The target is ribonuclease VapC24 from Mycobacterium tuberculosis.

Target sequence: MLSIDTNILLYAQNRDCPEHDAAAAFLVECAGRADVAVCELVLMELYQLLRNPTVVTRPLEGPEAAEVCQTFRRNRRWALLENAPVMNEVWVLAATPRIARRRLFDARLALTLRHHGVDEFATRNINGFTDFGFSRVWDPITSDG

Starting nanobody (VHH) binder, numbered sequentially: QVQLQESGGGLVQAGGSLRLSCAASGSGFITAASGWYRQAPGKEREFVAAIDRSGKAKYRDSVKGRFTISRDNAKNTVYLQMNSLKPEDTAVYYCAALIRVRNIPRAYWGQGTQVTVSS

Computed backbone of the complex, before any changes:
Amino acid sequence: MLSIDTNILLYAQNRDCPEHDAAAAFLVECAGRADVAVCELVLMELYQLLRNPTVVTRPLEGPEAAEVCQTFRRNRRWALLENAPVMNEVWVLAATPRIARRRLFDARLALTLRHHGVDEFATRNINGFTDFGFSRVWDPITSDG
Amino acid sequence: QVQLQESGGGLVQAGGSLRLSCAASGSGFITAASGWYRQAPGKEREFVAAIDRSGKAKYRDSVKGRFTISRDNAKNTVYLQMNSLKPEDTAVYYCAALIRVRNIPRAYWGQGTQVTVSS
């Protein structure tokens, strides 16, 4: 089962970035697959980024950002993933000396995905996700292009 | 409303060629990316090819070198040139596109066109 990180979904929505075309084509590659899952943690982050003028040149209003997230949730071929009981493991990882603050959020997402049986993960941030037992972590924007 | 319509399917002998077309009709839309899927009886729908606005293409491994996806932006049409066809290419072929209407991109699907490759 394949899942998609927030940064890919963001590029597919943000037509002002150079990554947009490749991200849109990747979403076409995924849209008809029955083995894709989207995590609600990813969609909540997407909503926040779409509304953030520091992240996007043309931030969306609340109803628009919500509708973008809903388009992924309404794909009947895709599984929707909720949270998972992974926080004990996340807090063990949090005690690692000099751990980057962002690492905790990546770990929560990765462990949640793994709990639900996700084994392939598409992301711009390959290094953030290679240590969580995915069979494949890759960047669909730059790979196989 | 945006609609996708496939055409160009039919019966062909193994080793033959077909050209599929997918025309997008309607107003007030922008096509961000387009592609083709296929579904054989009793099997799951599978990805065949995708093309972005710049013309960069991506293919399923089993069709690389035999199939070519292209687009004509002026006609809002995407093509799939299928050469060296094999019986295993027999399927209903579906056009898919990520289309933005009022700044919200959604996936749209055609109704499908049958391709049958006889041995």

All structures and substitution effects are inferred from computational predictions rather than measured.

## Design 1: R106E

With R106E, the binder is predicted to grip the target better than the starting sequence does. In the binder's CDR3 loop, Arg106 pairs with target Glu67 but lies near the positive charge of target Arg74. Glu106 instead forms a salt bridge with Arg74 and rests against target Thr71. Exchanging repulsion for attraction may explain the gain in this setting. This design becomes the baseline on which further substitutions are made.

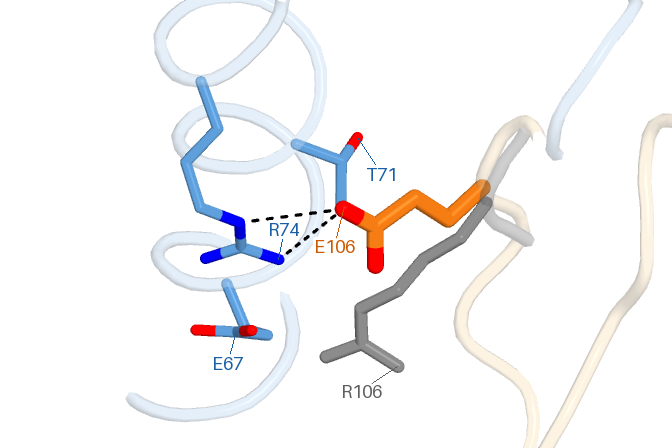
R106E is shown with the old side chain in gray, the new one in orange, and target Glu67, Thr71 and Arg74 in blue. These views use one predicted model apiece and draw its polar contacts as dashes; only those that persist from model to model count as bonds in the text.

## Design 2: R100E/P105I

Modeling suggests that, with R100E/P105I, the binder gains slightly in affinity. In CDR3, Glu100 replaces a potential repulsion from target Arg15 with a salt bridge. Ile105 keeps the contact with target Gln13 and adds a backbone hydrogen bond, possibly because it has the amide hydrogen that proline lacks. Either could contribute. Binder Asn103 gains a hydrogen bond to target Glu64, while binder Glu106 loses its salt bridge. Both substitutions enter the baseline.

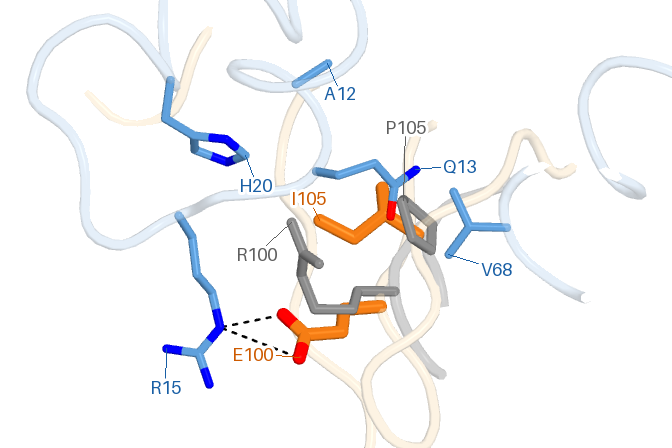
R100E/P105I is shown with target Ala12, Gln13, Arg15, His20 and Val68.

## Design 3: D52R

The prediction for D52R is a neutral change. Asp52 in CDR2 lies against target Asp21, which is also negative. Arg52 removes that mismatch, reaches target Ala22 and hydrogen-bonds to the backbone of target Asp144. These apparently favorable contacts bring no net benefit, and the baseline stands.

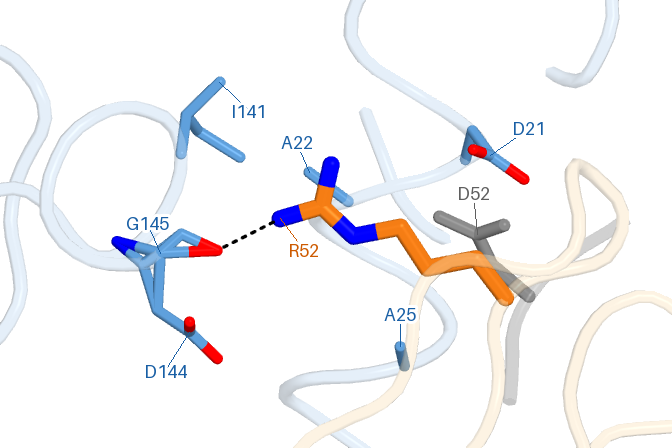
D52R is shown with target Asp21, Ala22, Ala25 and Asp144.

## Design 4: D52K

When D52K is introduced, the modeled complex is about as tight as the baseline. Lys52 likewise touches target Asp21 and Ala22, and forms a salt bridge with target Asp144. Since neither charge reversal helps, charge at this binder position appears to matter little. Asp52 stays.

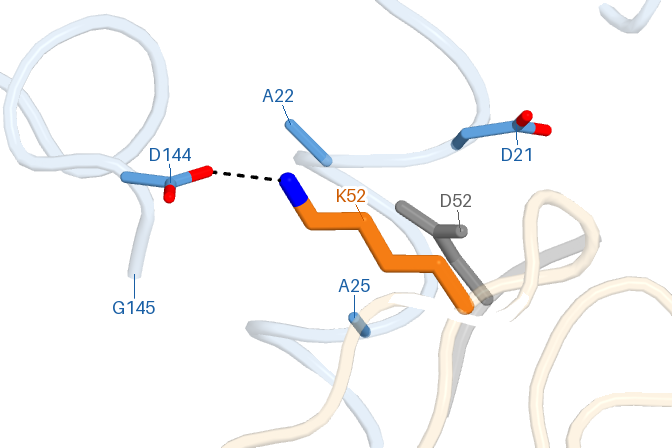
D52K is shown with target Asp21, Ala22, Asp144 and Gly145.

## Design 5: S54G/E106R

With S54G/E106R, the predicted grip is about the same. CDR2 position 54 only grazes target Asp21, whether serine or glycine. Binder Arg106 recovers its salt bridge with target Glu67 and, unlike in the starting design, also contacts target Thr71. The earlier advantage of glutamate may therefore depend on the surrounding loop. The baseline is unchanged.

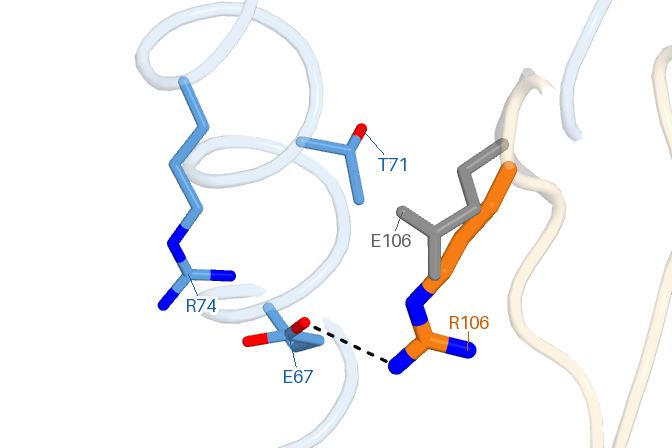
E106R is shown with target Glu67, Thr71 and Arg74.

## Design 6: A33K

Modeling suggests that A33K causes a large loss of affinity. Ala33 in CDR1 sits against Ala24 on a target helix, where a long, charged side chain probably fits poorly. The variant cannot be placed reliably on the target, so no new contacts can be assigned. Ala33 is kept.

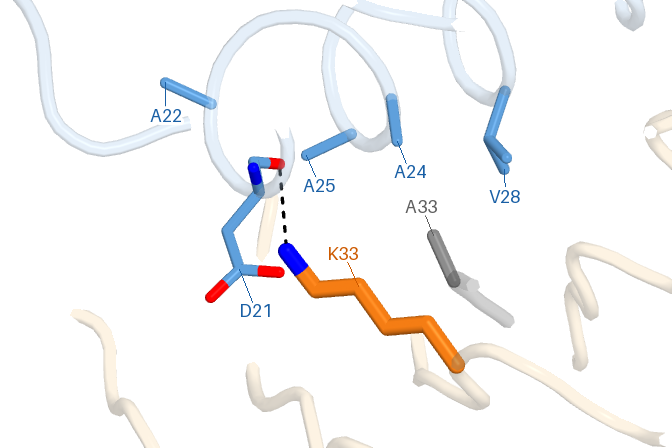
A33K is shown with target Asp21, Ala24, Ala25 and Val28.

## Design 7: R53M/E106L

R53M/E106L is a predicted setback. Arg53 in CDR2 forms a salt bridge with target Asp21, which Met53 scarcely reaches. Leu106 in CDR3 preserves the contact with target Thr71, but binder Asn103 and Ile104 lose their interactions with target Glu64 and Val68, respectively. The cost could arise in either loop, and neither substitution is retained.

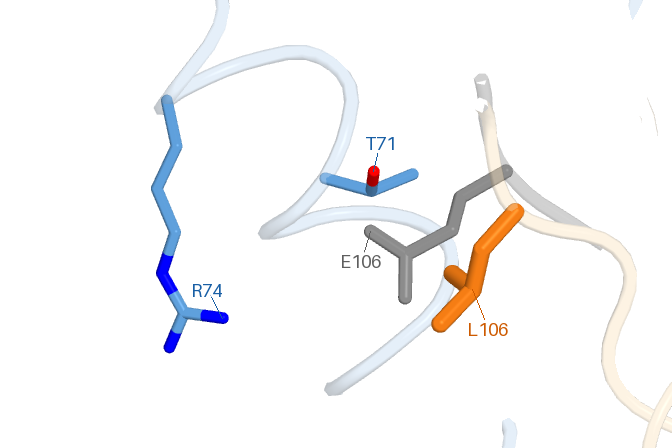
E106L is shown with target Thr71 and Arg74.

## Design 8: I30D/G35W/I105H

When I30D/G35W/I105H is introduced, the predicted complex is much weaker. In CDR1, Asp30 gives up the contact with target Arg15, and Trp35 presses on target Ala25 and Val28 where glycine hardly touches. His105 in CDR3 keeps target Gln13 and adds Arg15 and His20. The binder shifts, and its framework Tyr37 loses hydrogen bonds to the target backbone at Val28 and Glu29. Tryptophan's bulk is a plausible cause, though it is not tested alone. The baseline stands.

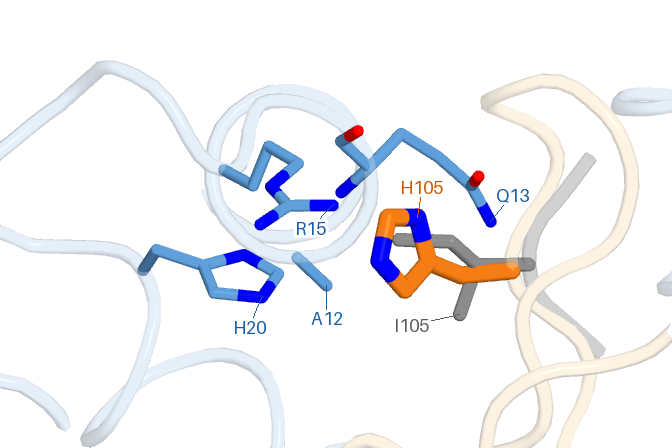
I105H is shown with target Ala12, Gln13, Arg15 and His20.

## Design 9: S54R/I105L

With S54R/I105L, the binder is expected to hold the target about as well as before. Binder Arg54 turns a marginal contact with target Asp21 into a salt bridge. Binder Leu105 touches target Ala12 and Gln13 but lacks the backbone hydrogen bond of Ile105. The effects may offset each other or both be small, and neither substitution is carried forward.

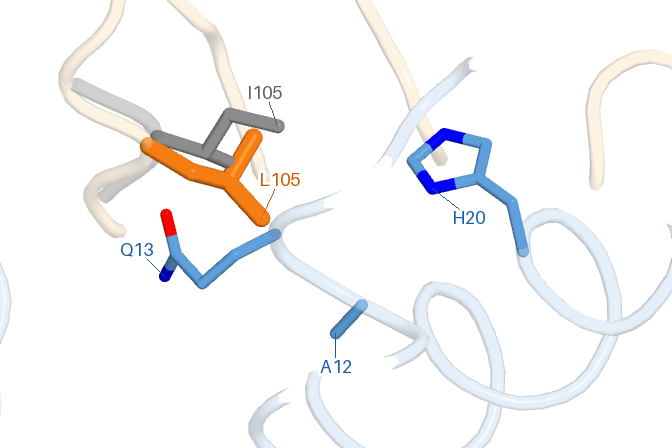
I105L is shown with target Ala12, Gln13 and His20.

## Design 10: E100R/R102S/I105A

Modeling suggests that, with E100R/R102S/I105A in CDR3, the binder retains its affinity. Arg100 loses the salt bridge with target Arg15 but hydrogen-bonds to the backbone of target Gln13. Ser102 forfeits only a glancing contact with target Glu64. Ala105 loses side-chain packing yet keeps its backbone hydrogen bond to Gln13, which may explain why shortening is tolerated. The baseline is unchanged.

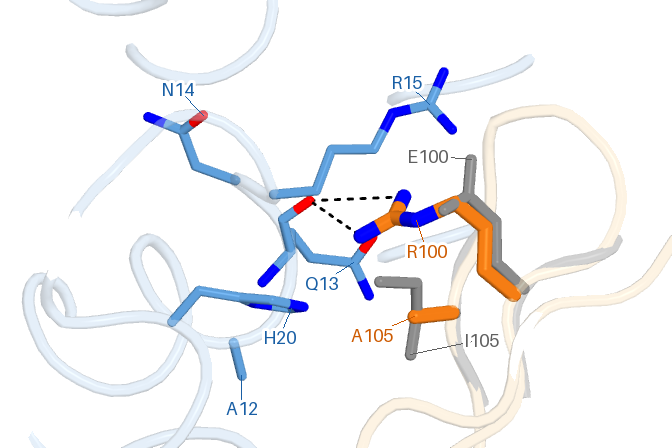
E100R/I105A is shown with target Ala12, Gln13, Arg15 and His20.

## Design 11: A33Y/D52Y

The computed result for A33Y/D52Y is a setback. Binder Tyr33 extends from target Ala24 to Ala25 and Val28, while binder Tyr52 stays against target Asp21. Framework Tyr37, however, loses its hydrogen bonds to the target backbone at Val28, Glu29 and Gly32. The added rings may keep the binder from seating on this helix, and neither is adopted.

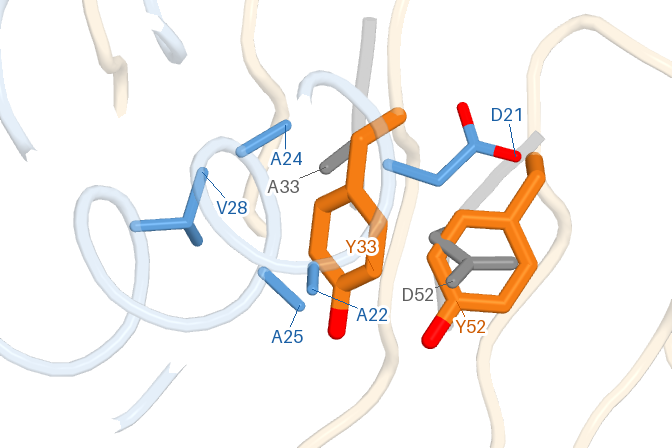
A33Y/D52Y is shown with target Asp21, Ala24, Ala25 and Val28.

## Design 12: S34R

When S34R is introduced, the modeled complex is weaker. This CDR1 position only brushes target Val28 with either side chain. Binder Leu98 loses contact with target Leu27, but other contacts appear, and the interface offers no clear explanation. Ser34 stays.

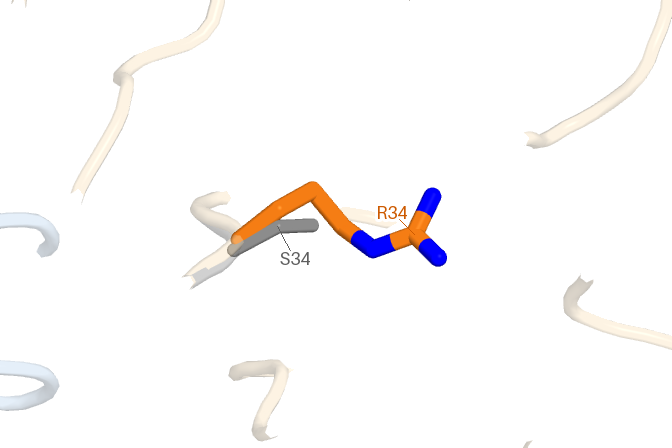
S34R is shown with no target residue near enough to draw.

## Design 13: I104M

With I104M, the binder is predicted to grip the target less well. Ile104 in CDR3 lies against Glu67 and Val68 on a target helix. Met104 keeps Glu67 but exchanges Val68 for target Thr71, and binder Asn103 loses its hydrogen bond to target Glu64. A compact, β-branched side chain may suit this surface better than flexible methionine. The baseline keeps Ile104.

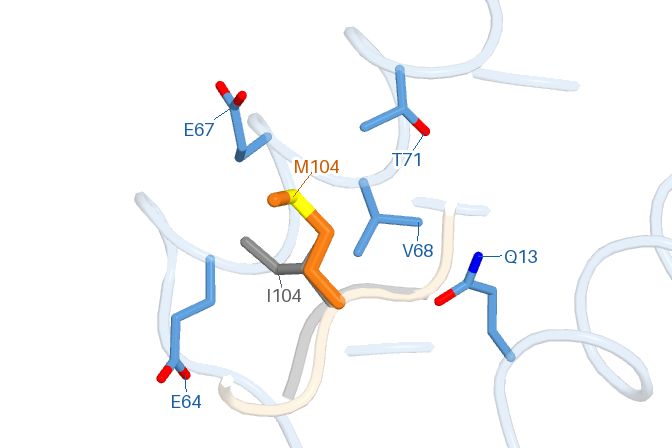
I104M is shown with target Glu64, Glu67, Val68 and Thr71.

## Design 14: S34I/E100Q/I105T

Modeling suggests that S34I/E100Q/I105T sharply lowers affinity. Ile34 in CDR1, like serine, hardly meets target Val28. In CDR3, Gln100 replaces the salt bridge to target Arg15 with a hydrogen bond, and both Gln100 and Thr105 add hydrogen bonds to target Gln13. Binder Leu98 and Ile104 lose target Val28 and Val68, respectively. The polar gains may not repay this lost hydrophobic packing, but no single substitution can be blamed. None is kept.

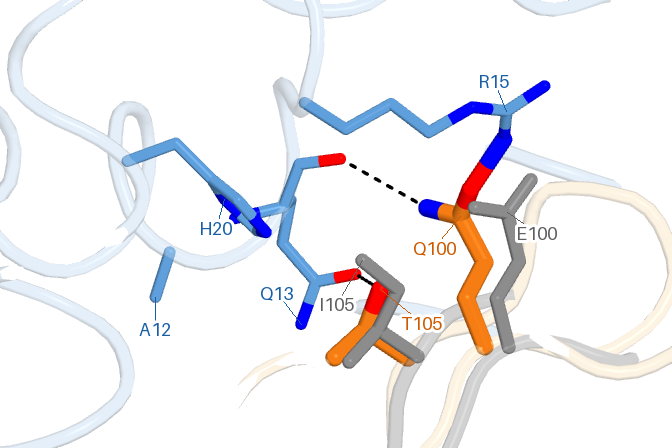
E100Q/I105T is shown with target Ala12, Gln13, Arg15 and His20.

## Design 15: A50W/D52Y

The prediction for A50W/D52Y is a large setback. In the baseline, CDR2 residues Ala50 and Asp52 contact target Val28 and Asp21, respectively. Aromatic side chains may crowd this helix, although the variant's placement is too uncertain to confirm that. The baseline stands.

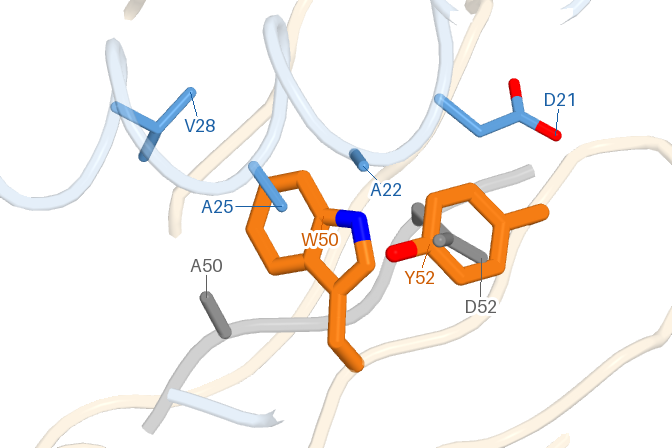
A50W/D52Y is shown with target Asp21, Ala22, Ala25 and Val28.

## Design 16: I30Q/R102Y/A107I

When I30Q/R102Y/A107I is introduced, predicted binding is essentially no different. Gln30 in CDR1 trades packing against target Arg15 for a hydrogen bond. In CDR3, Tyr102 remains at the fringe of target Glu64, while Ile107 contacts target Val28 and Ala31, where alanine only skims Ala31. Binder Leu98 loses Val28, so the packing may simply be redistributed. The substitutions are not retained.

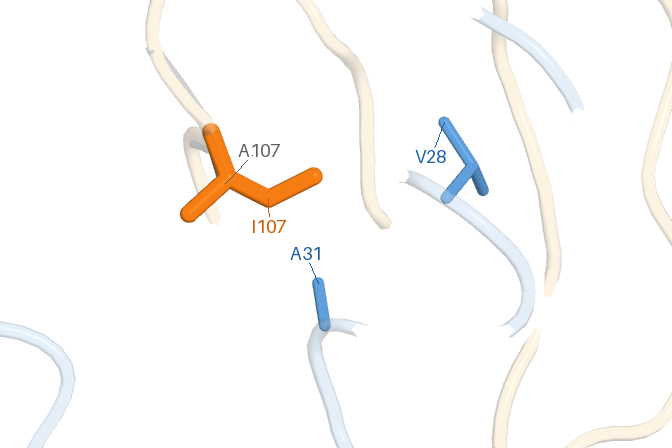
A107I is shown with target Val28 and Ala31.

## Design 17: R53Y/I104V/E106R

With R53Y/I104V/E106R, the modeled grip is about the same. Binder Tyr53 gives up the salt bridge with target Asp21, while binder Arg106 forms one with target Glu67. Val104 in CDR3 preserves the contacts with target Glu67 and Val68 and adds Glu64, consistent with a preference for β-branching. The baseline is unchanged.

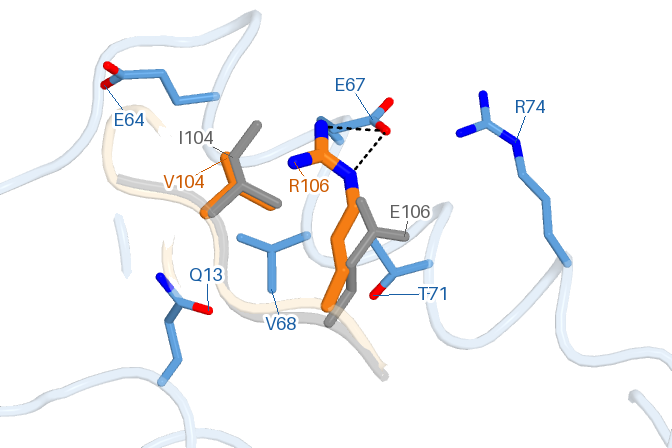
I104V/E106R is shown with target Glu64, Glu67, Val68, Thr71 and Arg74.

## Design 18: N103R/I104V/A107F

Modeling suggests that, with N103R/I104V/A107F in CDR3, the binder gains affinity. Arg103 gives up the hydrogen bond to target Glu64 but reaches target Leu60 and bonds to the backbone of target Arg58, despite their shared charge. Its own backbone bonds to target Gln13. Val104 again contacts target Glu64, Glu67 and Val68. Phe107 covers a largely hydrophobic target patch of Leu27, Ala31, Thr71, Phe72 and Trp78 that alanine leaves almost untouched. This packing is a plausible source of the gain, although its effect is not isolated. All three substitutions are kept.

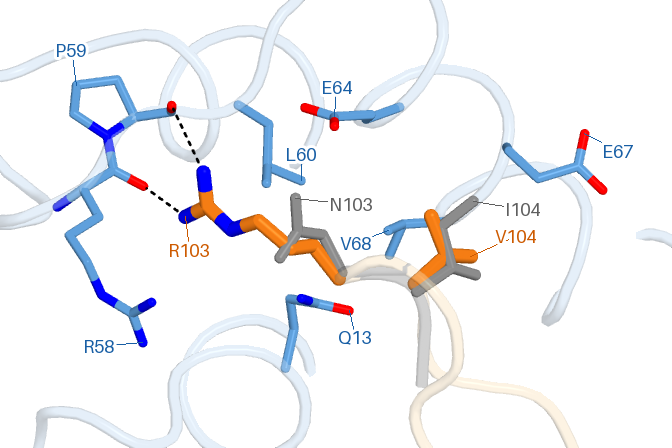
N103R/I104V is shown with target Gln13, Arg58, Leu60, Glu64, Glu67 and Val68.

## Final design

Design 18 is the best of the series. It carries R100E/N103R/I104V/P105I/R106E/A107F and is predicted to bind far better than the starting sequence, through a confidently modeled interface.

Final sequence: QVQLQESGGGLVQAGGSLRLSCAASGSGFITAASGWYRQAPGKEREFVAAIDRSGKAKYRDSVKGRFTISRDNAKNTVYLQMNSLKPEDTAVYYCAALIEVRRVIEFYWGQGTQVTVSS

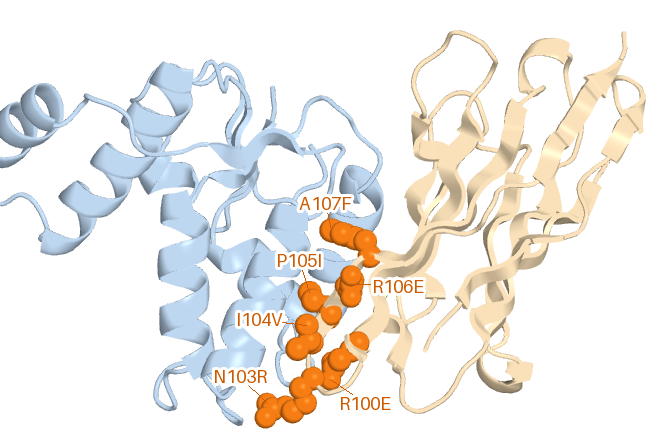
The final complex is shown with the target in pale blue, the binder in pale orange and the side chains that differ from the start as orange spheres.

## What the predictions favor

The predictions favor a binder seated closely along the target helix around Ala24 and Val28. In the binder framework, Tyr37 hydrogen-bonds to the target backbone, Phe47 and Lys58 meet target Glu29, and Trp109 covers target Ala31 and Gly32. Binder Leu98 adds hydrophobic contact with target Ala24 and Leu27. These roles rest on the modeled structure, since the positions are not varied. Nearby, small residues are preferred at binder positions 33, 34, 35 and 50.

In CDR3, the favored combination places an aromatic ring at 107 against target Phe72 and Trp78, a β-branched hydrophobic residue at 104 against target Val68, and arginine at 103 along the target loop at Arg58 and Leu60. The backbone of binder Ile105 bonds to target Gln13. Binder Glu100 and Glu106 complement target Arg15 and Arg74, although arginine is tolerated at each in some combinations.

The predictions argue against lysine at binder position 33, arginine at 34 and methionine at 104. Every design that enlarges binder position 33, 34, 35 or 50 fares worse, though bulk at 35 and 50 is tested only in combination. Extra positive charge near target Asp21 brings no predicted gain, and new contacts appear to count for little when they cost the hydrogen bonds of binder Tyr37.